Biochemist: The target is a MoaD family protein from the TACK group.

Target sequence: MKVKVEYIGHIRNVIGSVKEEEVEIRDNSSIADLLMFLSEKYGEPFKNAIYEKKGTDVKSNYIVTVNGYLLNQLKGIETKLKNGDHVVLLPIVSGG

Starting nanobody, numbered sequentially along the chain: QLQLQESGPGLVKPSETLSLTCTVSGGSSSSVNIIYGWIRQPPGKGLEWIGHIDNNGNTNYNPSLENRVTISVDTSKNQFSLKLSSVTAADTAVYYCARIDIYPGSPHISSYRGQGTLVTVSS

A model of the two together, with the target as the first chain:
Amino acid sequence: MKVKVEYIGHIRNVIGSVKEEEVEIRDNSSIADLLMFLSEKYGEPFKNAIYEKKGTDVKSNYIVTVNGYLLNQLKGIETKLKNGDHVVLLPIVSGG
Amino acid sequence: QLQLQESGPGLVKPSETLSLTCTVSGGSSSSVNIIYGWIRQPPGKGLEWIGHIDNNGNTNYNPSLENRVTISVDTSKNQFSLKLSSVTAADTAVYYCARIDIYPGSPHISSYRGQGTLVTVSS
Repeated sequence: MKVKVEYIGHIRNVIGSVKEEEVEIRDNSSIADLLMFLSEKYGEPFKNAIYEKKGTDVKSNYIVTVNGYLLNQLKGIETKLKNGDHVVLLPIVSGG
Repeated sequence: QLQLQESGPGLVKPSETLSLTCTVSGGSSSSVNIIYGWIRQPPGKGLEWIGHIDNNGNTNYNPSLENRVTISVDTSKNQFSLKLSSVTAADTAVYYCARIDIYPGSPHISSYRGQGTLVTVSS
């Protein structure tokens, strides 16, 4: 399936100023699976930007949305994605 | 046009509570998920996220500050606030309020930041 990922703010500096991209992932993938896929694609700079330093918890300053819904309005990082979903990654502290 | 304005005392004594209010004016959105946040910049340093609260009351605080931080919203006054307890000189910074509007069913996100207000912690 294909999902669109949009990057806002400081996270763009970590991934080469990519604004948005279409990502092909396995059917029935979750947000957690998407973040793991992106972590492998962009390497340690992405992991260090998005995850807490211990484990795979997303940093608490990140806003993650699926089609304009916050993860806490859904099933958190285990939220299942569908083809054509639009995911936004936004750290609150941005460089401008 | 939506605008944010920080207000509160510019001088706070050590061990006391820093208290700031952000007043939202202009085109308040009626159809969005709203994130209300606080950011600071200590002299000569980068921006530091303090915390945020959504319009459902869910809070996220910077772990290094979380025991001292309270963020709250008063929608009837179009205001949200920061309280930072037990301040020291290390809490001297320019404080900014911020707002992020998230639109269900839309890819668009709007973000806003106030002009900032200097708070000095001094005896």

Structural biologist: All structures and binding effects here come from computing and scoring models, not from measurements.

Biochemist: What happens with N to M at position 33 and Y to R at position 103 of the binder?

Structural biologist: Predicted binding is essentially unchanged, so the starting design stays. In CDR1, N33 lies against target L70 and hydrogen-bonds to target Q73, whereas M33 touches both without the bond. In CDR3, either residue at 103 only grazes target G68.

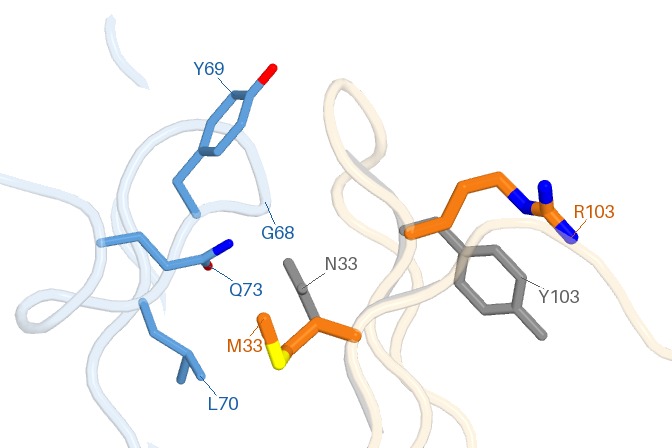
N to M at position 33 and Y to R at position 103, with old side chains gray, new ones orange, and target G68, Y69, L70 and Q73 blue. Throughout, dashed lines are the polar contacts of just the one model drawn; the description keeps to bonds found in a majority of the models.

Biochemist: What about H to V at position 52, in CDR2?

Structural biologist: This mutant is predicted to bind far more weakly. H52 rests against target I63 and I92. The smaller valine may be a poor substitute for the ring, but the mutant has no reliable placement from which to read contacts.

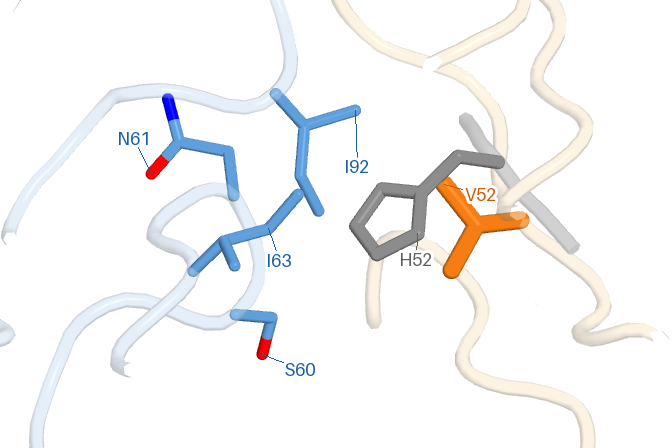
H to V at position 52, near target I63 and I92.

Biochemist: And I to T at position 100, in CDR3?

Structural biologist: The modelled interaction gets weaker. I100 presses against target L90 and I92, which threonine hardly reaches. A shorter, more polar side chain probably suits this hydrophobic pair less well.

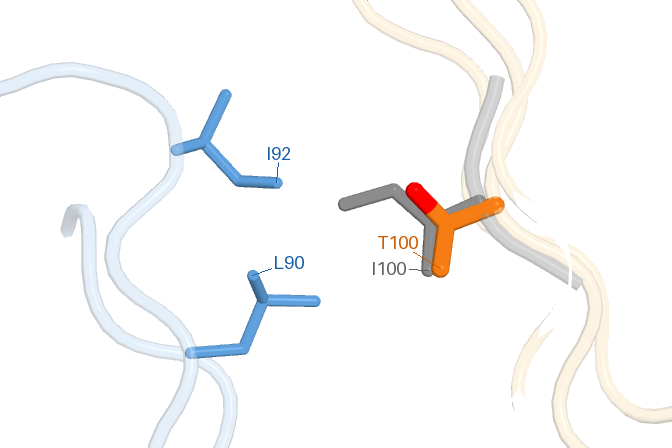
I to T at position 100, beside target L90 and I92.

Biochemist: What does S to Y at position 111 do?

Structural biologist: It is predicted to be harmless, but brings no real gain and is not kept. S111, in CDR3, has no consistent contact with the target. Tyrosine reaches across and hydrogen-bonds to the backbone of target I92 and S94. Such bonds may do little more than replace those the same groups would make with water.

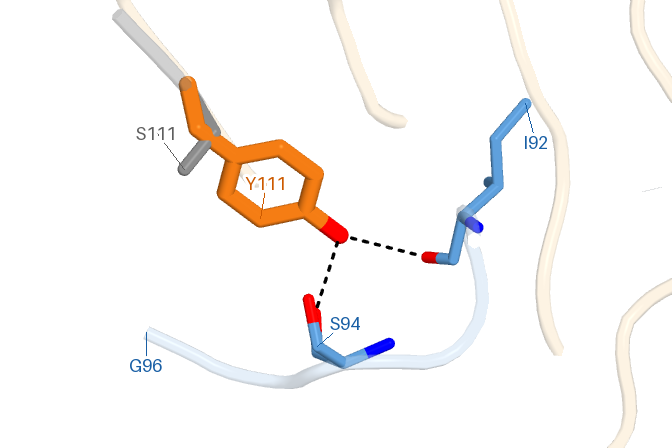
S to Y at position 111, with target I92, S94 and G96.

Biochemist: How does I to S at position 100 fare, together with Y to T at position 103?

Structural biologist: The pair is predicted to diminish binding greatly. S100 loses most of the contact with target L90 and I92, while binder residue 103 still just brushes target G68. The earlier threonine mutant makes position 100 the likelier cause, though the two mutations are not separated here.

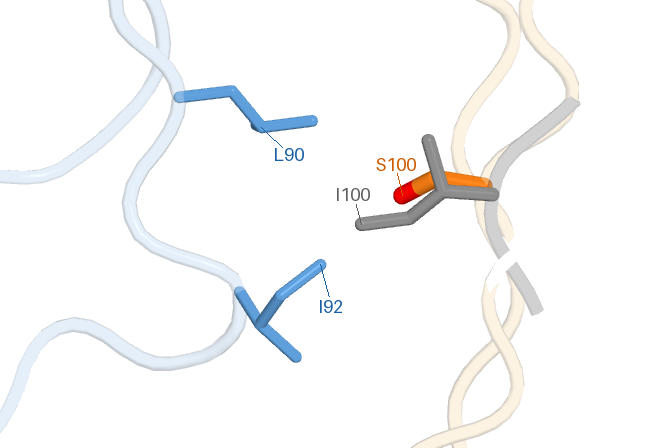
I to S at position 100, beside target L90 and I92.

Biochemist: What about D to Y at position 54 with N to I at position 58, both in CDR2?

Structural biologist: This mutant is predicted to bind more tightly, and it becomes the best design so far, with both mutations carried forward. D54 hydrogen-bonds to target N72, whereas Y54 lies against target I63 and L70. Residue 58 only skims target N72 before and after, and the binder's framework residue L47 gains contact with target V93. Covering hydrophobic side chains with an aromatic ring is a plausible source of the gain, but this mutant alone cannot assign the credit.

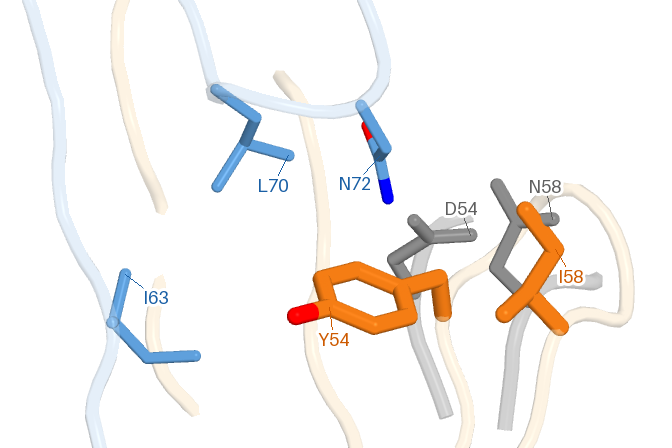
D to Y at position 54 and N to I at position 58, with target I63, L70 and N72.

Biochemist: On that background, what comes of H to M at position 52?

Structural biologist: It is far inferior by the score. Methionine keeps the contact with target I92 and adds one with target N61. Elsewhere, binder I35 and N60 gain interactions, while N33 slips off target L70 and S106 loses its backbone hydrogen bond to target G68. These mixed changes do not clearly explain so large a loss. Perhaps a flexible chain cannot reproduce the fit of histidine's flat, polar ring.

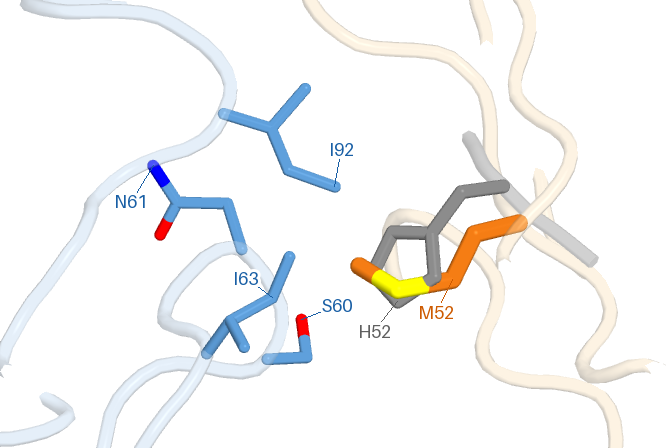
H to M at position 52, with target S60, N61, I63 and I92.

Biochemist: And I to S at position 109, in CDR3?

Structural biologist: The modelled interaction gets much weaker. I109 sits on target V88 and L90, both in a strand. Serine makes only glancing contact with target I8 and L90, and binder I102 also loses touch with target L70. The small hydroxyl side chain probably leaves this hydrophobic surface poorly covered.

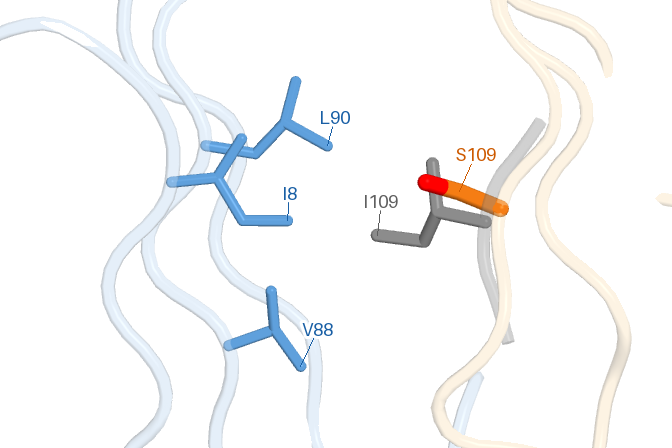
I to S at position 109, with target I8, V88 and L90.

Biochemist: What is the effect of G to I at position 105?

Structural biologist: It is predicted to be harmful. G105, in CDR3, makes a backbone-to-backbone hydrogen bond with target N67. Isoleucine finds no lasting contact, and the neighbouring backbone bond between binder S106 and target G68 goes too, although binder P104 now touches that glycine. G105 probably allows a loop shape that a bulky, branched residue finds hard to adopt.

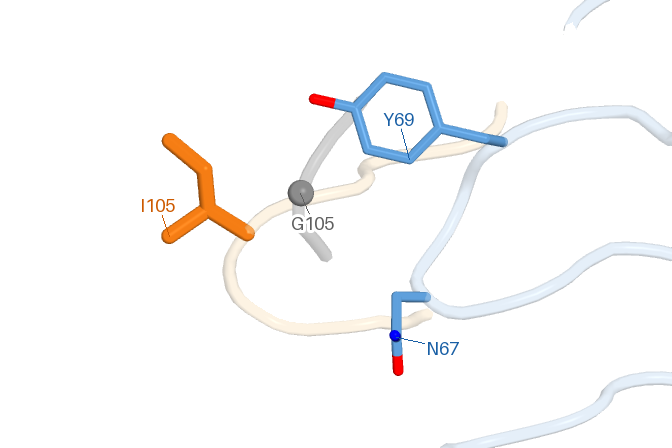
G to I at position 105, near target N67 and Y69.

Biochemist: What happens with Y to D at position 54, leaving I58 in place?

Structural biologist: The reversion is predicted to bind more weakly than the best design so far. Aspartate recovers the hydrogen bond to target N72 but gives up the contacts with target I63 and L70. This isolates position 54 and suggests that covering those two side chains is worth more than the polar bond. Y54 stays.

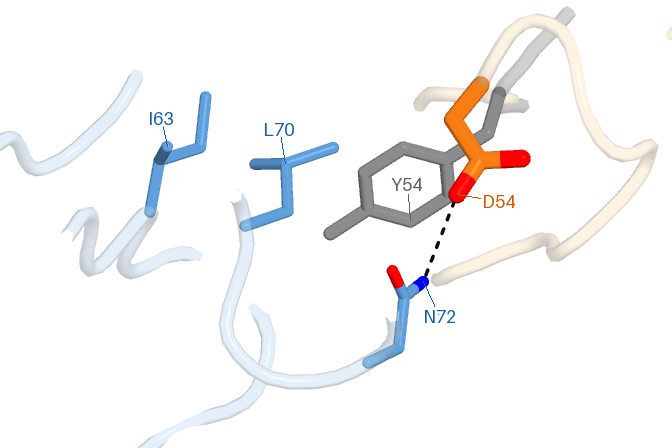
Y to D at position 54, with target I63, L70 and N72.

Biochemist: How about I to V at position 102, in CDR3?

Structural biologist: That is predicted to boost binding, and V102 joins the best design so far. Both residues nestle against target T65, G68 and L70, so the contacts do not explain the gain. Valine is one carbon smaller and may simply fit with less crowding.

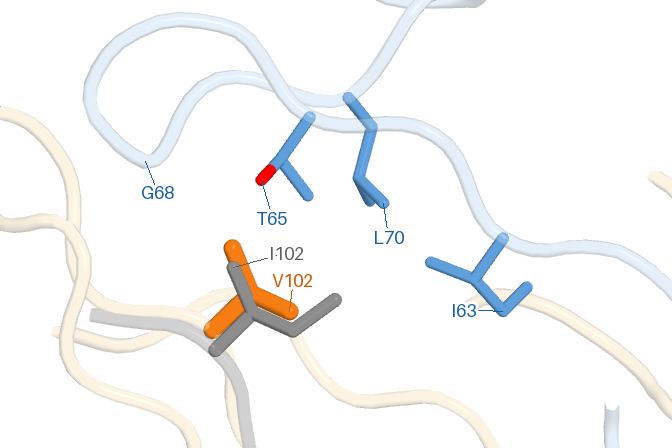
I to V at position 102, with target T65, G68 and L70.

Biochemist: With V102 present, what does Y to D at position 54 do?

Structural biologist: Again the mutant is inferior by the score. It makes the same exchange, leaving target I63 and L70 for a hydrogen bond to target N72. Binder I35 now reaches target L70, while S106 loses its backbone bond to target G68. The predicted preference for tyrosine holds in both backgrounds.

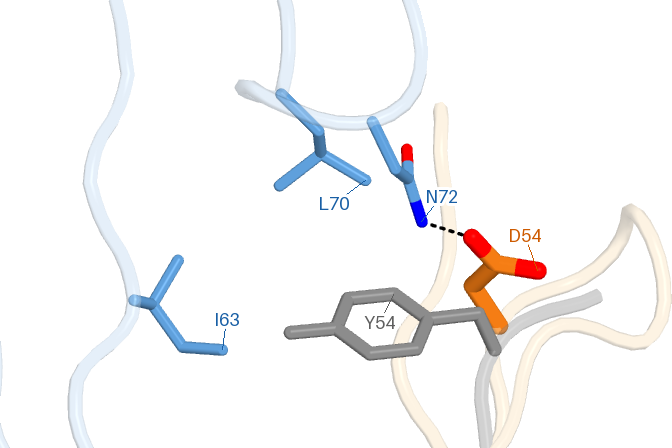
Y to D at position 54, beside target I63, L70 and N72.

Biochemist: What about N to H at position 56 together with P to E at position 104?

Structural biologist: Together they are predicted to be very harmful. N56, in CDR2, scarcely meets target N72, while P104, in CDR3, leans on target Y69. The mutant cannot be placed with confidence, so its contacts are unknown. Replacing proline could cost both that ring contact and some loop rigidity, but neither mutation can be blamed alone.

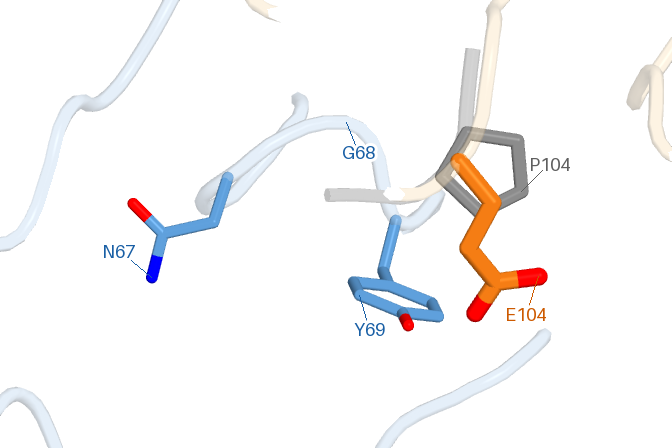
P to E at position 104, laid onto the earlier design's pose, with target N67, G68 and Y69.

Biochemist: And H to D at position 52 with G to T at position 105?

Structural biologist: The modelled interaction becomes far weaker, again with no trustworthy arrangement of the complex. Beforehand, H52 touches target I92 and G105 bonds to the backbone of target N67. Aspartate would put a charge beside a hydrophobic residue, and threonine would restrict the loop. Either or both could be responsible.

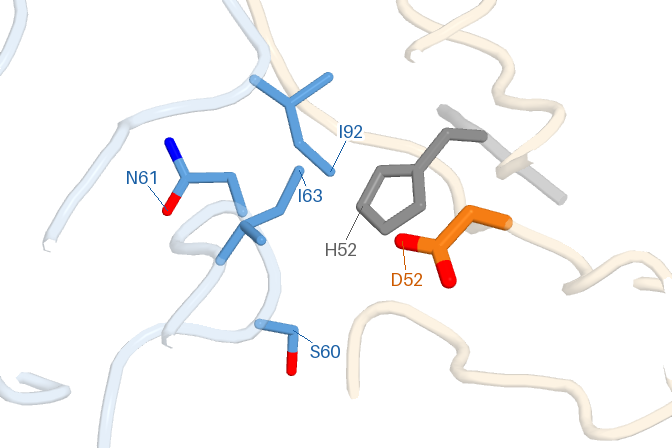
H to D at position 52, with target S60, N61, I63 and I92.

Biochemist: How does H to V at position 52 fare in the best design so far?

Structural biologist: It is predicted to diminish binding sharply, as in the starting design. This time the contacts can be read: valine still touches target I92, but binder I100 no longer does, and binder I35 picks up target L70. Taken with the methionine mutant, this suggests that hydrophobic contact alone is not enough at 52. Histidine's shape or polarity may help organize its neighbours.

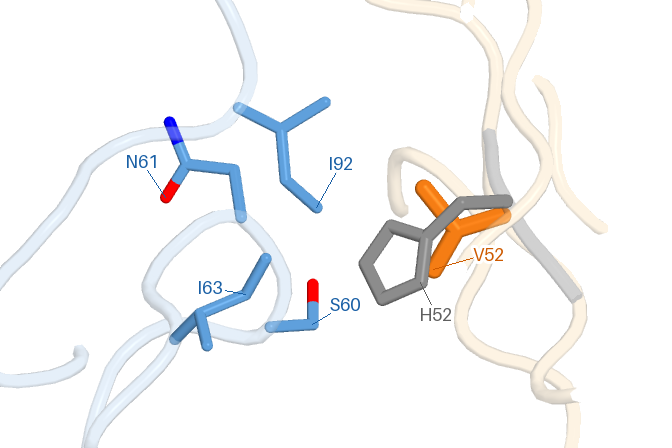
H to V at position 52, near target I63 and I92.

Biochemist: What comes of S to I at position 111?

Structural biologist: This mutant is superior by the score and becomes the best design so far. Where serine has no stable partner, isoleucine settles against target L90. It probably extends the hydrophobic cover that CDR3 gives this strand, which seems more useful than the hydrogen bonds tyrosine makes from the same position.

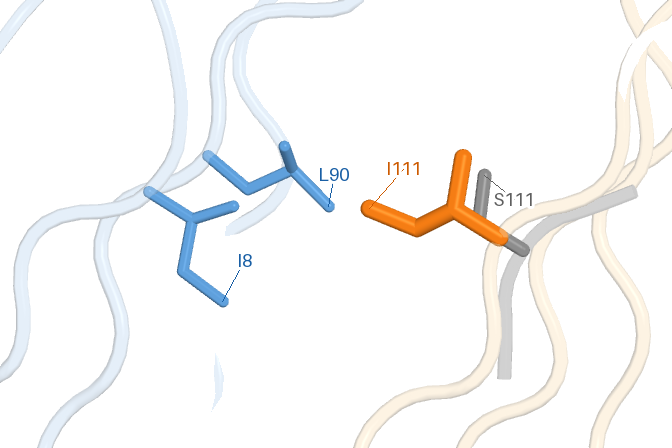
S to I at position 111, with target I8 and L90.

Biochemist: And S to T at position 106, also in CDR3?

Structural biologist: The modelled interaction is about as strong as before, so serine stays. Threonine retains the backbone hydrogen bond with target G68 and adds one with target N67. These are main-chain bonds, and the extra one brings no evident benefit.

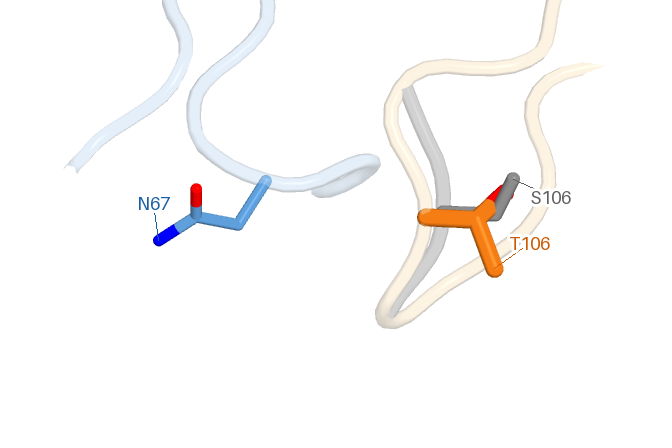
S to T at position 106, beside target N67.

Biochemist: What does N to L at position 33 do?

Structural biologist: The mutant is predicted to bind much more weakly. Leucine trades the hydrogen bond to target Q73 for contact with target L70, and binder I58 comes away from target N72. The lost bond is unlikely to be the whole story, since the earlier mutant carrying M33 also lacks it at no clear cost. Leucine's branched shape or the changed background may matter, but the contacts do not settle it.

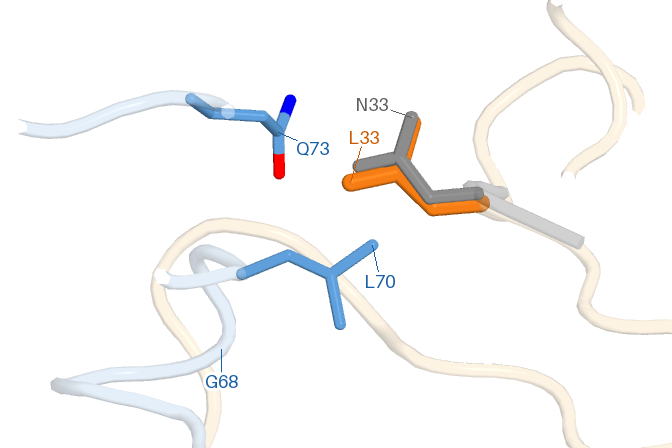
N to L at position 33, with target G68, L70 and Q73.

Biochemist: What about V to G at position 32?

Structural biologist: It is predicted to be neutral and is not kept. Neither residue at this CDR1 position makes a persistent contact with the target, which fits the lack of effect.

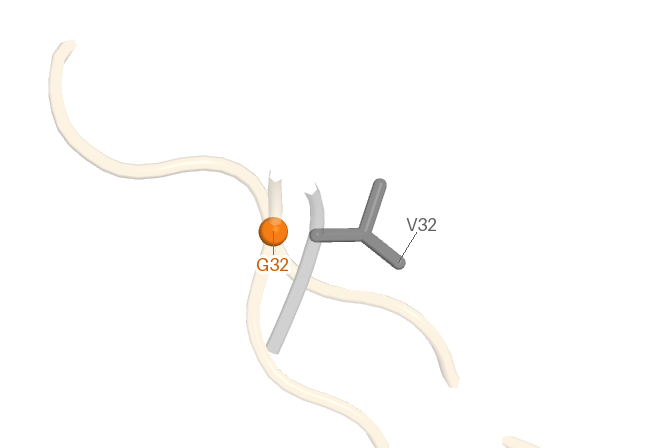
V to G at position 32, with no target residue close enough to be drawn.

Biochemist: Which design is best overall?

Structural biologist: The one combining D to Y at position 54, N to I at position 58, I to V at position 102 and S to I at position 111. It is predicted to bind far more tightly than the starting design, and its interface is modelled with confidence.

Final sequence: QLQLQESGPGLVKPSETLSLTCTVSGGSSSSVNIIYGWIRQPPGKGLEWIGHIYNNGITNYNPSLENRVTISVDTSKNQFSLKLSSVTAADTAVYYCARIDVYPGSPHISIYRGQGTLVTVSS

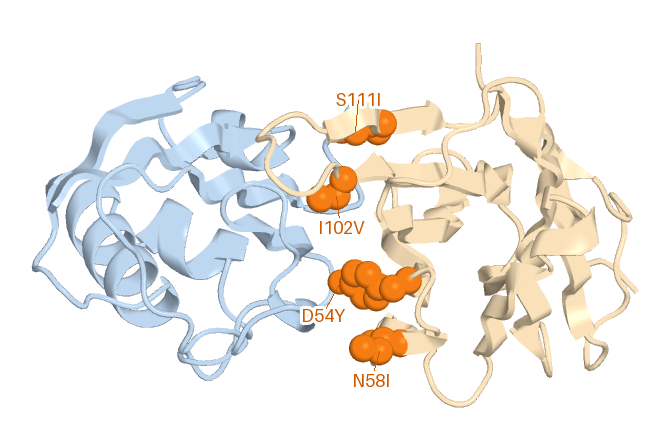
The whole final complex, with the target pale blue, the binder pale orange, and side chains that differ from the start as orange spheres.

Biochemist: So what does this target want from a binder?

Structural biologist: The predictions favor well-fitted cover of its hydrophobic surface. In CDR3, I100, I109 and I111 lie over target V88, L90 and I92, and sizeable aliphatic side chains suit those positions. An aromatic residue at 54 covers target I63 and L70 alongside binder I35, and valine is preferred to isoleucine at 102, against target T65 and L70. Binder I58 touches target N72, though its own contribution is not isolated. The framework adds I39, L47 and W49 around target V93, but no mutant tests them.

The predictions also favor keeping histidine at 52 and glycine at 105, where the binder's loop pairs with the backbone of target N67 and G68. Asparagine at 33 and proline at 104 are worth keeping on less direct evidence. They argue against small polar residues at 100 and 109, aspartate at 54, valine or methionine at 52, isoleucine at 105 and leucine at 33. Extra hydrogen bonds alone bring no predicted gain here, and hydrophobic side chains appear to help only where their shape fits.